# Side-chain swaps in a minibinder against Tubulinosematidae eIF4E

The target is eukaryotic translation initiation factor 4E (eIF4E) from Tubulinosematidae: MPCAMDGQYLLQTPWTFWYDCKVKKNATHEEWQDSLHKIATVTDVPTLLYALENIEPLDSWPVSSNLHIFREDIKPAWEDKYNVGGGKWIFEVVRGDDSLDIQEVWKKTVSLCISENIPDELICGVVFSPRRVVNRFSIWTCEKSDSVLNIGKMWKDLVGSEKYADFYFRSNREQLEGGQYWNKNLFTV

The starting design is a 67-residue minibinder: MKKFIINGLEFSDDESPEEVLEILRKKPPYAFLILGPRLRKKGLTEEEIEEEIERIFKEFVERLKKQ

The predicted pose of the binder on its target:
Amino acid sequence: MPCAMDGQYLLQTPWTFWYDCKVKKNATHEEWQDSLHKIATVTDVPTLLYALENIEPLDSWPVSSNLHIFREDIKPAWEDKYNVGGGKWIFEVVRGDDSLDIQEVWKKTVSLCISENIPDELICGVVFSPRRVVNRFSIWTCEKSDSVLNIGKMWKDLVGSEKYADFYFRSNREQLEGGQYWNKNLFTV
Amino acid sequence: MKKFIINGLEFSDDESPEEVLEILRKKPPYAFLILGPRLRKKGLTEEEIEEEIERIFKEFVERLKKQ
Repeated sequence: MPCAMDGQYLLQTPWTFWYDCKVKKNATHEEWQDSLHKIATVTDVPTLLYALENIEPLDSWPVSSNLHIFREDIKPAWEDKYNVGGGKWIFEVVRGDDSLDIQEVWKKTVSLCISENIPDELICGVVFSPRRVVNRFSIWTCEKSDSVLNIGKMWKDLVGSEKYADFYFRSNREQLEGGQYWNKNLFTV
Repeated sequence: MKKFIINGLEFSDDESPEEVLEILRKKPPYAFLILGPRLRKKGLTEEEIEEEIERIFKEFVERLKKQ
């Protein structure tokens, strides 16, 4: 029985998993681009869920690496035409804090962003970024207007807690103000 | 170590169909978050959505076994 799989469980758009890791402190733009690796593109819900369970545990990813899940035609770099005018919602969890399960945070975040509860043109991708003190989760958007507020509210309701209630939105491009580069929170929820 | 191929996912030699199904069924039910809105728009009740998601999972596992 062919084609029962053809529309019922397809994602609205294909999504691509990418990985990069810190090459060196003063890496050139070309060196960074060479470190960016495409892992897989998924087109349906069961494949996505299987892939999420089969990526290495988030705790094992090196500090300063990034795991990206972006719509197929969007490169996970702020310079991409879909990202350059947009921004990102940011949520951070202290590393080693057992009060939150970062695997659950990640899977919920990916599932929310891919779900049809959000207009599909608004979200470009999601990023997991382990850093020295925190694990950072980011939802990248193609816009930075009030249209993105509902995403932050839904995300906070889904993964937030009393201890972790700080969800903020920043432009993908830094702004020059008073002679200093600056990237302030455009929204908080 | 599992490998992903563009436009496909290789089935692990070490996983039975039942093990793959359990991965897909993990709680919280991520598939409801992803597909629920679409299926509700088509008029399915919550019980019908559960049945449809289960059918989709089983079909996926059968497809993997053919490869």

The site centres on two helical stretches of the target, V45 to N54 and K107 to I114, flanked by loops bearing Y9, L10, E116 and N117. The binder meets it with an N-terminal loop and two helices. All structures and binding effects here are model predictions, and experiments might show otherwise. Every swap is made in the binder, and each mutant is built on, and compared with, the best design so far.

## L35K

The predicted effect of L35K is weaker binding. L35, in helix 1, packs against target Y9 and V45, whereas the lysine mutant has no reliable pose. Placing a charge against these aromatic and aliphatic side chains is probably costly, and leucine stays.

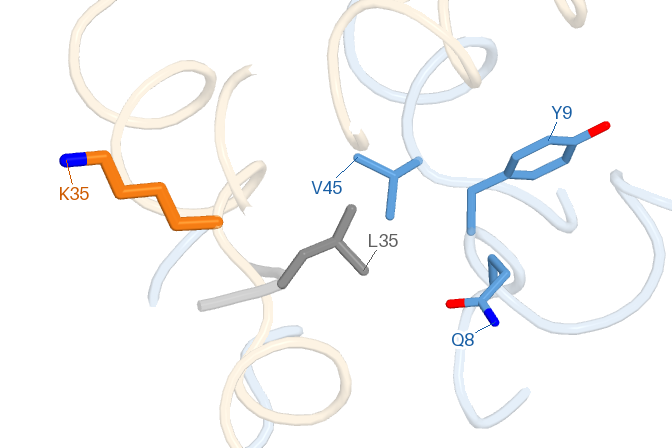
L35K on the earlier design's pose near target Q8, Y9 and V45, with the old side chain gray, the new one orange and target residues blue. Throughout, dashed lines are the polar contacts of just the one model drawn; the text counts only contacts that most of the models share.

## A31F

Against the target, A31F is predicted to make a worse binder. A31, in helix 1, only grazes target L49, and the mutant cannot be placed with confidence. Although phenylalanine suits a leucine neighbour chemically, there may be no room for its ring. Alanine is kept.

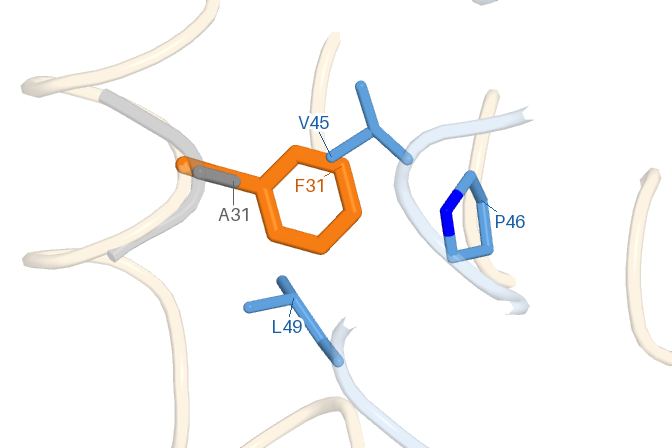
A31F beside target V45, P46 and L49.

## E59F/F60Q

With E59F/F60Q in helix 2, predicted affinity worsens. E59 has no steady contact with the target, while F60 lies against target P46 and T47. The mutant's pose is uncertain. Replacing that ring with a polar amide is a plausible cause, but the swaps are not tested separately. Neither is retained.

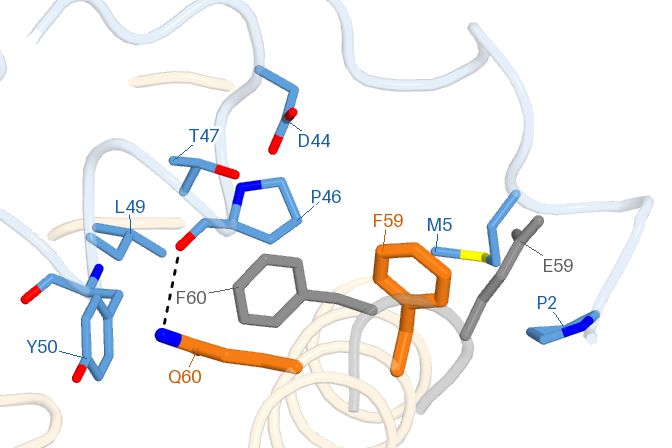
E59F/F60Q with nearby target residues, including D44, P46, T47 and Y50.

## I23L

In the I23L mutant, modelled recognition of the target is essentially intact. I23, in helix 1, packs against target Y50 and E53, and leucine keeps only E53. Binder L24 also loses target P46, but in the loop, binder I6 gains target T47 and Y50, and binder L9 gains target A40. These shifts may cancel out, and the design keeps isoleucine.

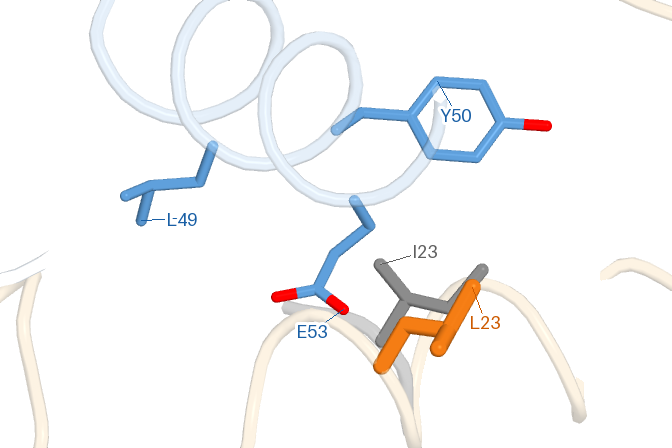
I23L beside target L49, Y50 and E53.

## K27N

The model suggests that K27N leaves affinity higher than before. K27, in helix 1, makes no lasting contact, whereas asparagine hydrogen-bonds to target E53. Elsewhere, binder K26 loses its salt bridge to E53, and binder L44 picks up target M1. The short amide seems better placed to meet the carboxylate than the long, flexible lysine. This mutant becomes the best design so far.

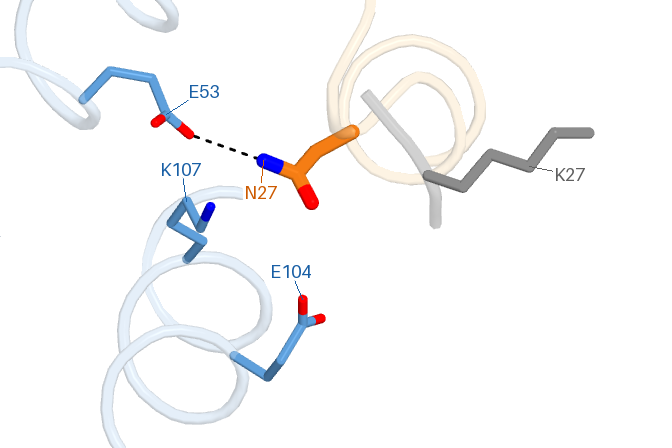
K27N with target E53, E104 and K107.

## L35I/K42W

The L35I/K42W mutant looks, by prediction, like a far worse binder than the best design so far. Both positions are in helix 1, where L35 rests on target Y9 and V45, and K42 just brushes target M5 and Y9. No dependable pose emerges for the mutant. Isoleucine's branching near the backbone or tryptophan's bulk could each disturb the fit, and both swaps are dropped.

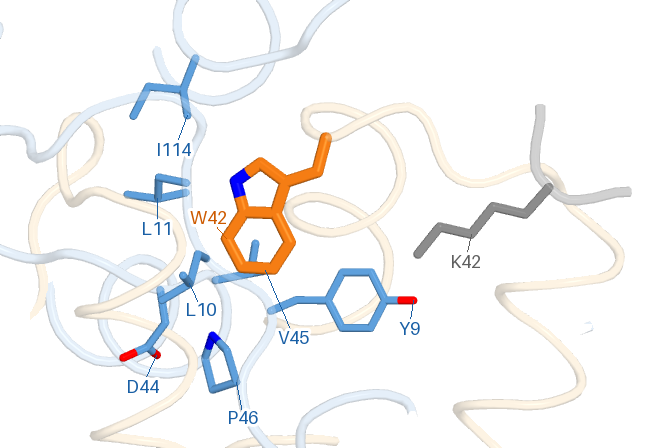
K42W on the earlier design's pose, near target residues including Y9, L10, L11 and V45.

## L35F

Binding is expected to weaken with L35F. Leucine's packing on target Y9 and V45 gives way to an unresolved pose. Since phenylalanine is also nonpolar, hydrophobicity alone seems insufficient here. Together with the lysine and isoleucine mutants, this suggests a spot suited to leucine's size and shape, so L35 remains.

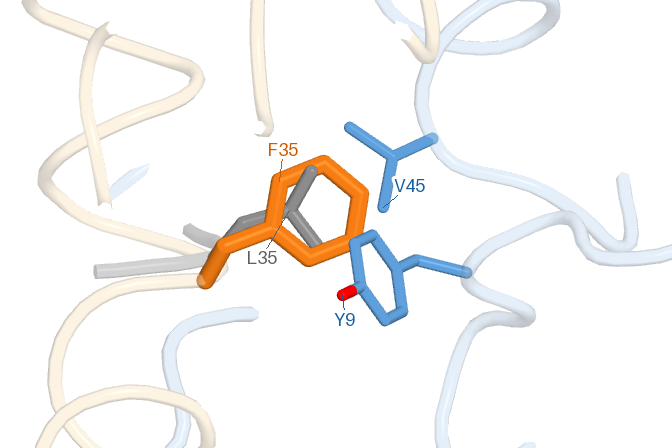
L35F beside target Y9 and V45.

## I34H/E52R

I34H/E52R makes for a much worse binder in the model. I34, in helix 1, packs against target V45 and S111, and E52, in helix 2, against target M5. The mutant lacks a trustworthy pose. A polar imidazole may fit poorly where isoleucine sat, but the charge reversal at position 52 could also be responsible. Neither swap is carried forward.

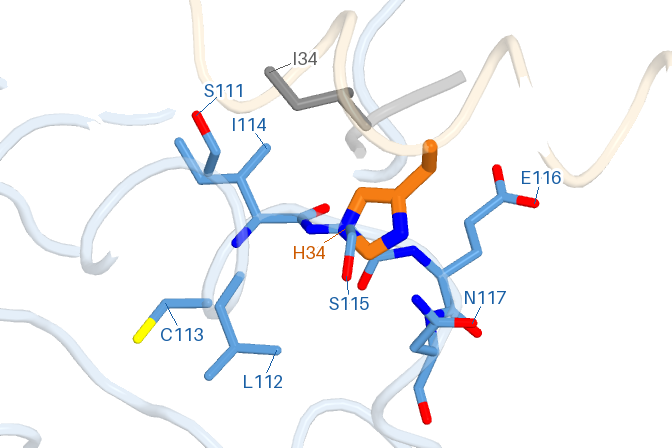
I34H on the earlier design's pose, beside the target stretch from S111 to N117.

## L9I

With L9I, computed affinity is roughly maintained. In the best design so far, binder L9 in the loop scarcely reaches target T47, and isoleucine has no steady contact. Binder V20, L44 and F60 lose target Y50, M1 and T47, respectively, at little apparent cost. The position seems tolerant of this small change, and leucine stays.

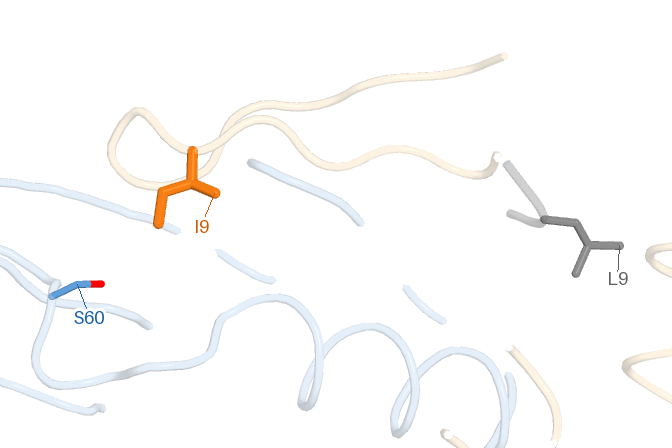
L9I near target S60, with the old binder laid onto the new pose.

## K26Q/Y30I

In the K26Q/Y30I mutant, predicted recognition is poorer. Within helix 1, K26 only skims target E53, and glutamine makes no steady contact. Y30 hydrogen-bonds to target E104 and packs on target K107 and K108. Isoleucine keeps that packing and adds target L49, but gives up the hydrogen bond. Binder L33, I34 and L35 also lose target L112, V45 and Y9, respectively, suggesting that the helix sits less snugly. The swaps cannot be weighed separately, and both are discarded.

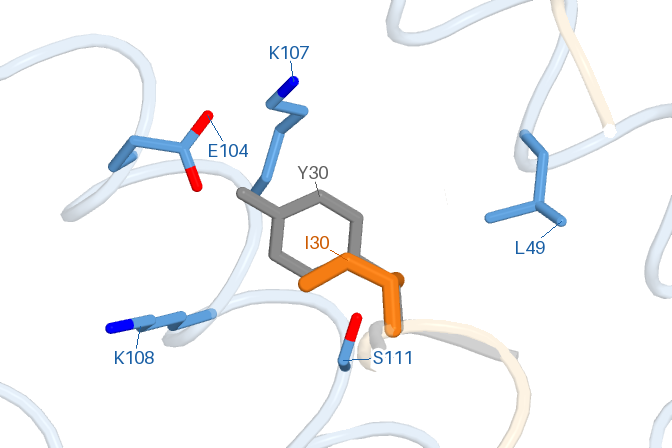
Y30I among target L49, E104, K107, K108 and S111.

## Y30L/K65R

According to the model, Y30L/K65R raises affinity. Leucine at position 30 also gives up the hydrogen bond to target E104, but packs against target L49, K107, K108 and S111. The backbone of binder L33 gains a hydrogen bond to target N117, while binder L44 and F60 lose target M1 and T47. At position 65, in helix 2, neither lysine nor arginine steadily contacts the target.

Leucine may nestle against L49 and the lysines' aliphatic stems while suiting a helix better than isoleucine does, although no mutant isolates its effect. Both swaps join the best design so far.

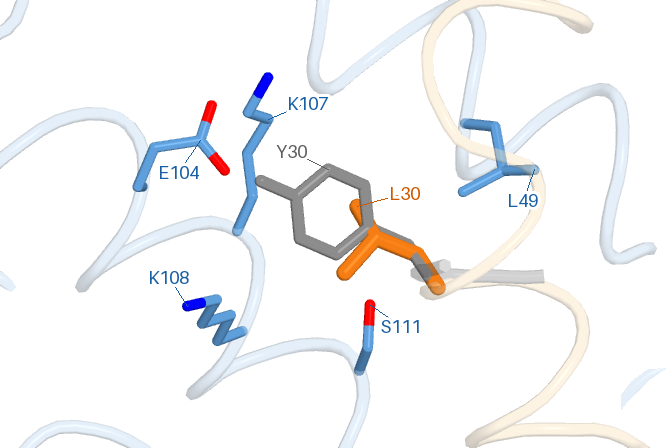
Y30L among target L49, E104, K107, K108 and S111.

## E15D

The E15D mutant is predicted to bind about as well as the best design so far. E15, in the loop, both packs on and hydrogen-bonds to target Y50. The shorter aspartate keeps only the hydrogen bond, suggesting that the extra packing adds little. Glutamate is retained.

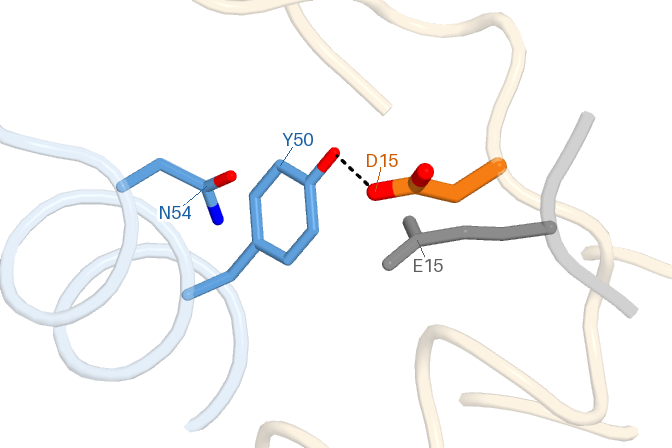
E15D with target Y50 and N54.

## I6L/L33I

The predicted effect of I6L/L33I is much weaker binding. Loop position 6 is marginal either way, grazing target I39 before and target Y19 after. In helix 1, L33 packs on target S111 and L112, and its backbone hydrogen-bonds to target N117. Isoleucine keeps only S111. Those losses point to position 33, though I6L may contribute, and neither swap is kept.

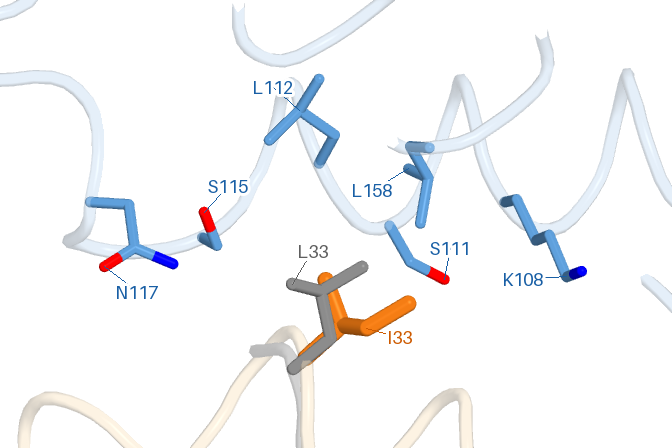
L33I with nearby target residues, including S111, L112 and N117.

## P28T

P28T yields a far better binder in the model. Neither proline nor threonine at this helix 1 position steadily touches the target, so contacts do not explain the gain. Removing proline's backbone constraint might help the helix position its neighbouring residues, but this is conjecture. The swap is carried forward.

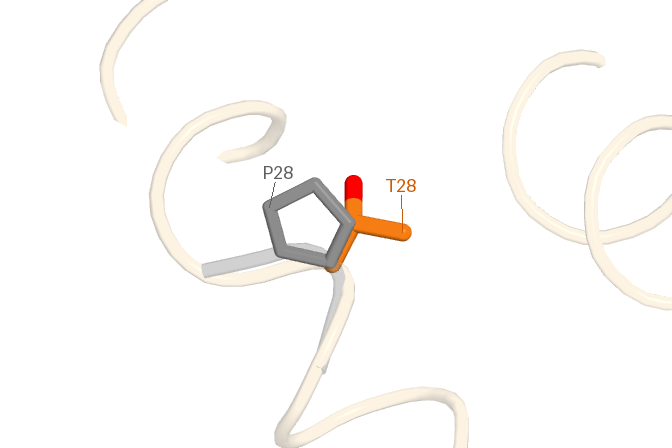
P28T, with no target residue close enough to be drawn.

## R38M

With R38M, predicted affinity falls. R38, in helix 1, forms a salt bridge with target E116, packs against it, and hydrogen-bonds to the backbone of target Q8 and L10. Methionine preserves only the packing. The guanidinium group's charge and hydrogen-bond donors therefore appear to matter, and arginine stays.

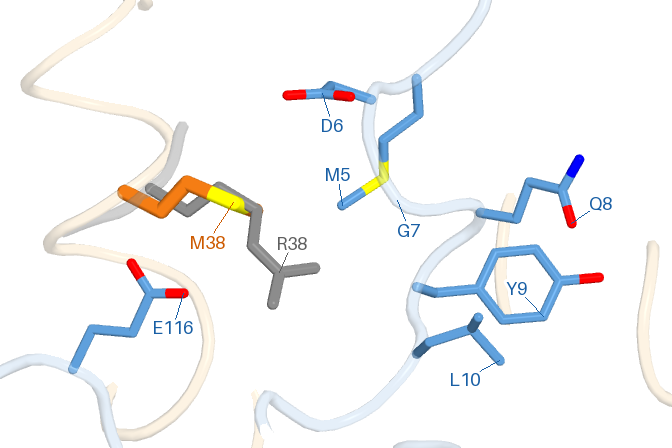
R38M with nearby target residues, including Q8, L10 and E116.

## The final design and the target's preferences

The best design overall carries K27N/P28T/Y30L/K65R. It has a confidently modelled interface and is predicted to bind far better than the starting design.

Its sequence is: MKKFIINGLEFSDDESPEEVLEILRKNTPLAFLILGPRLRKKGLTEEEIEEEIERIFKEFVERLRKQ

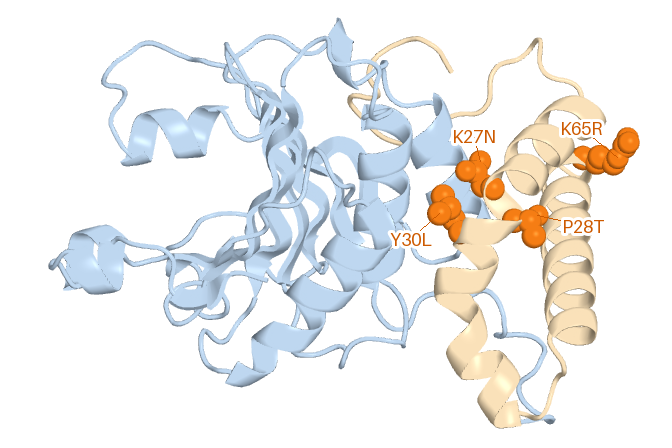
The final complex, with the target pale blue, the binder pale orange and the side chains that differ from the start as orange spheres.

The predictions favor a closely fitted nonpolar face on helix 1. Binder L35 and I34 cover target V45, L33 meets target S111 and L112, and L30 lies against target L49, K107 and K108. From helix 2, binder I56, F57 and F60 gather around target P46. Support for individual side chains is most direct at position 35, since swaps at 30, 33, 34 and 60 come only in pairs, and 56 and 57 are untested.

Around this face, the model favors a short amide at binder position 27 for target E53, and arginine at 38 for target E116 and the nearby loop backbone. Either acidic residue at 15 can hydrogen-bond to target Y50. Threonine is strongly preferred over proline at 28, despite making no steady contact, while positions 9 and 23 tolerate either leucine or isoleucine.

The predictions argue against a charge or an aromatic ring at 35, bulk at 31 and loss of arginine's polar head at 38. More tentatively, they disfavor polar residues at 34 and 60, and isoleucine in place of leucine at 30, 33 and 35.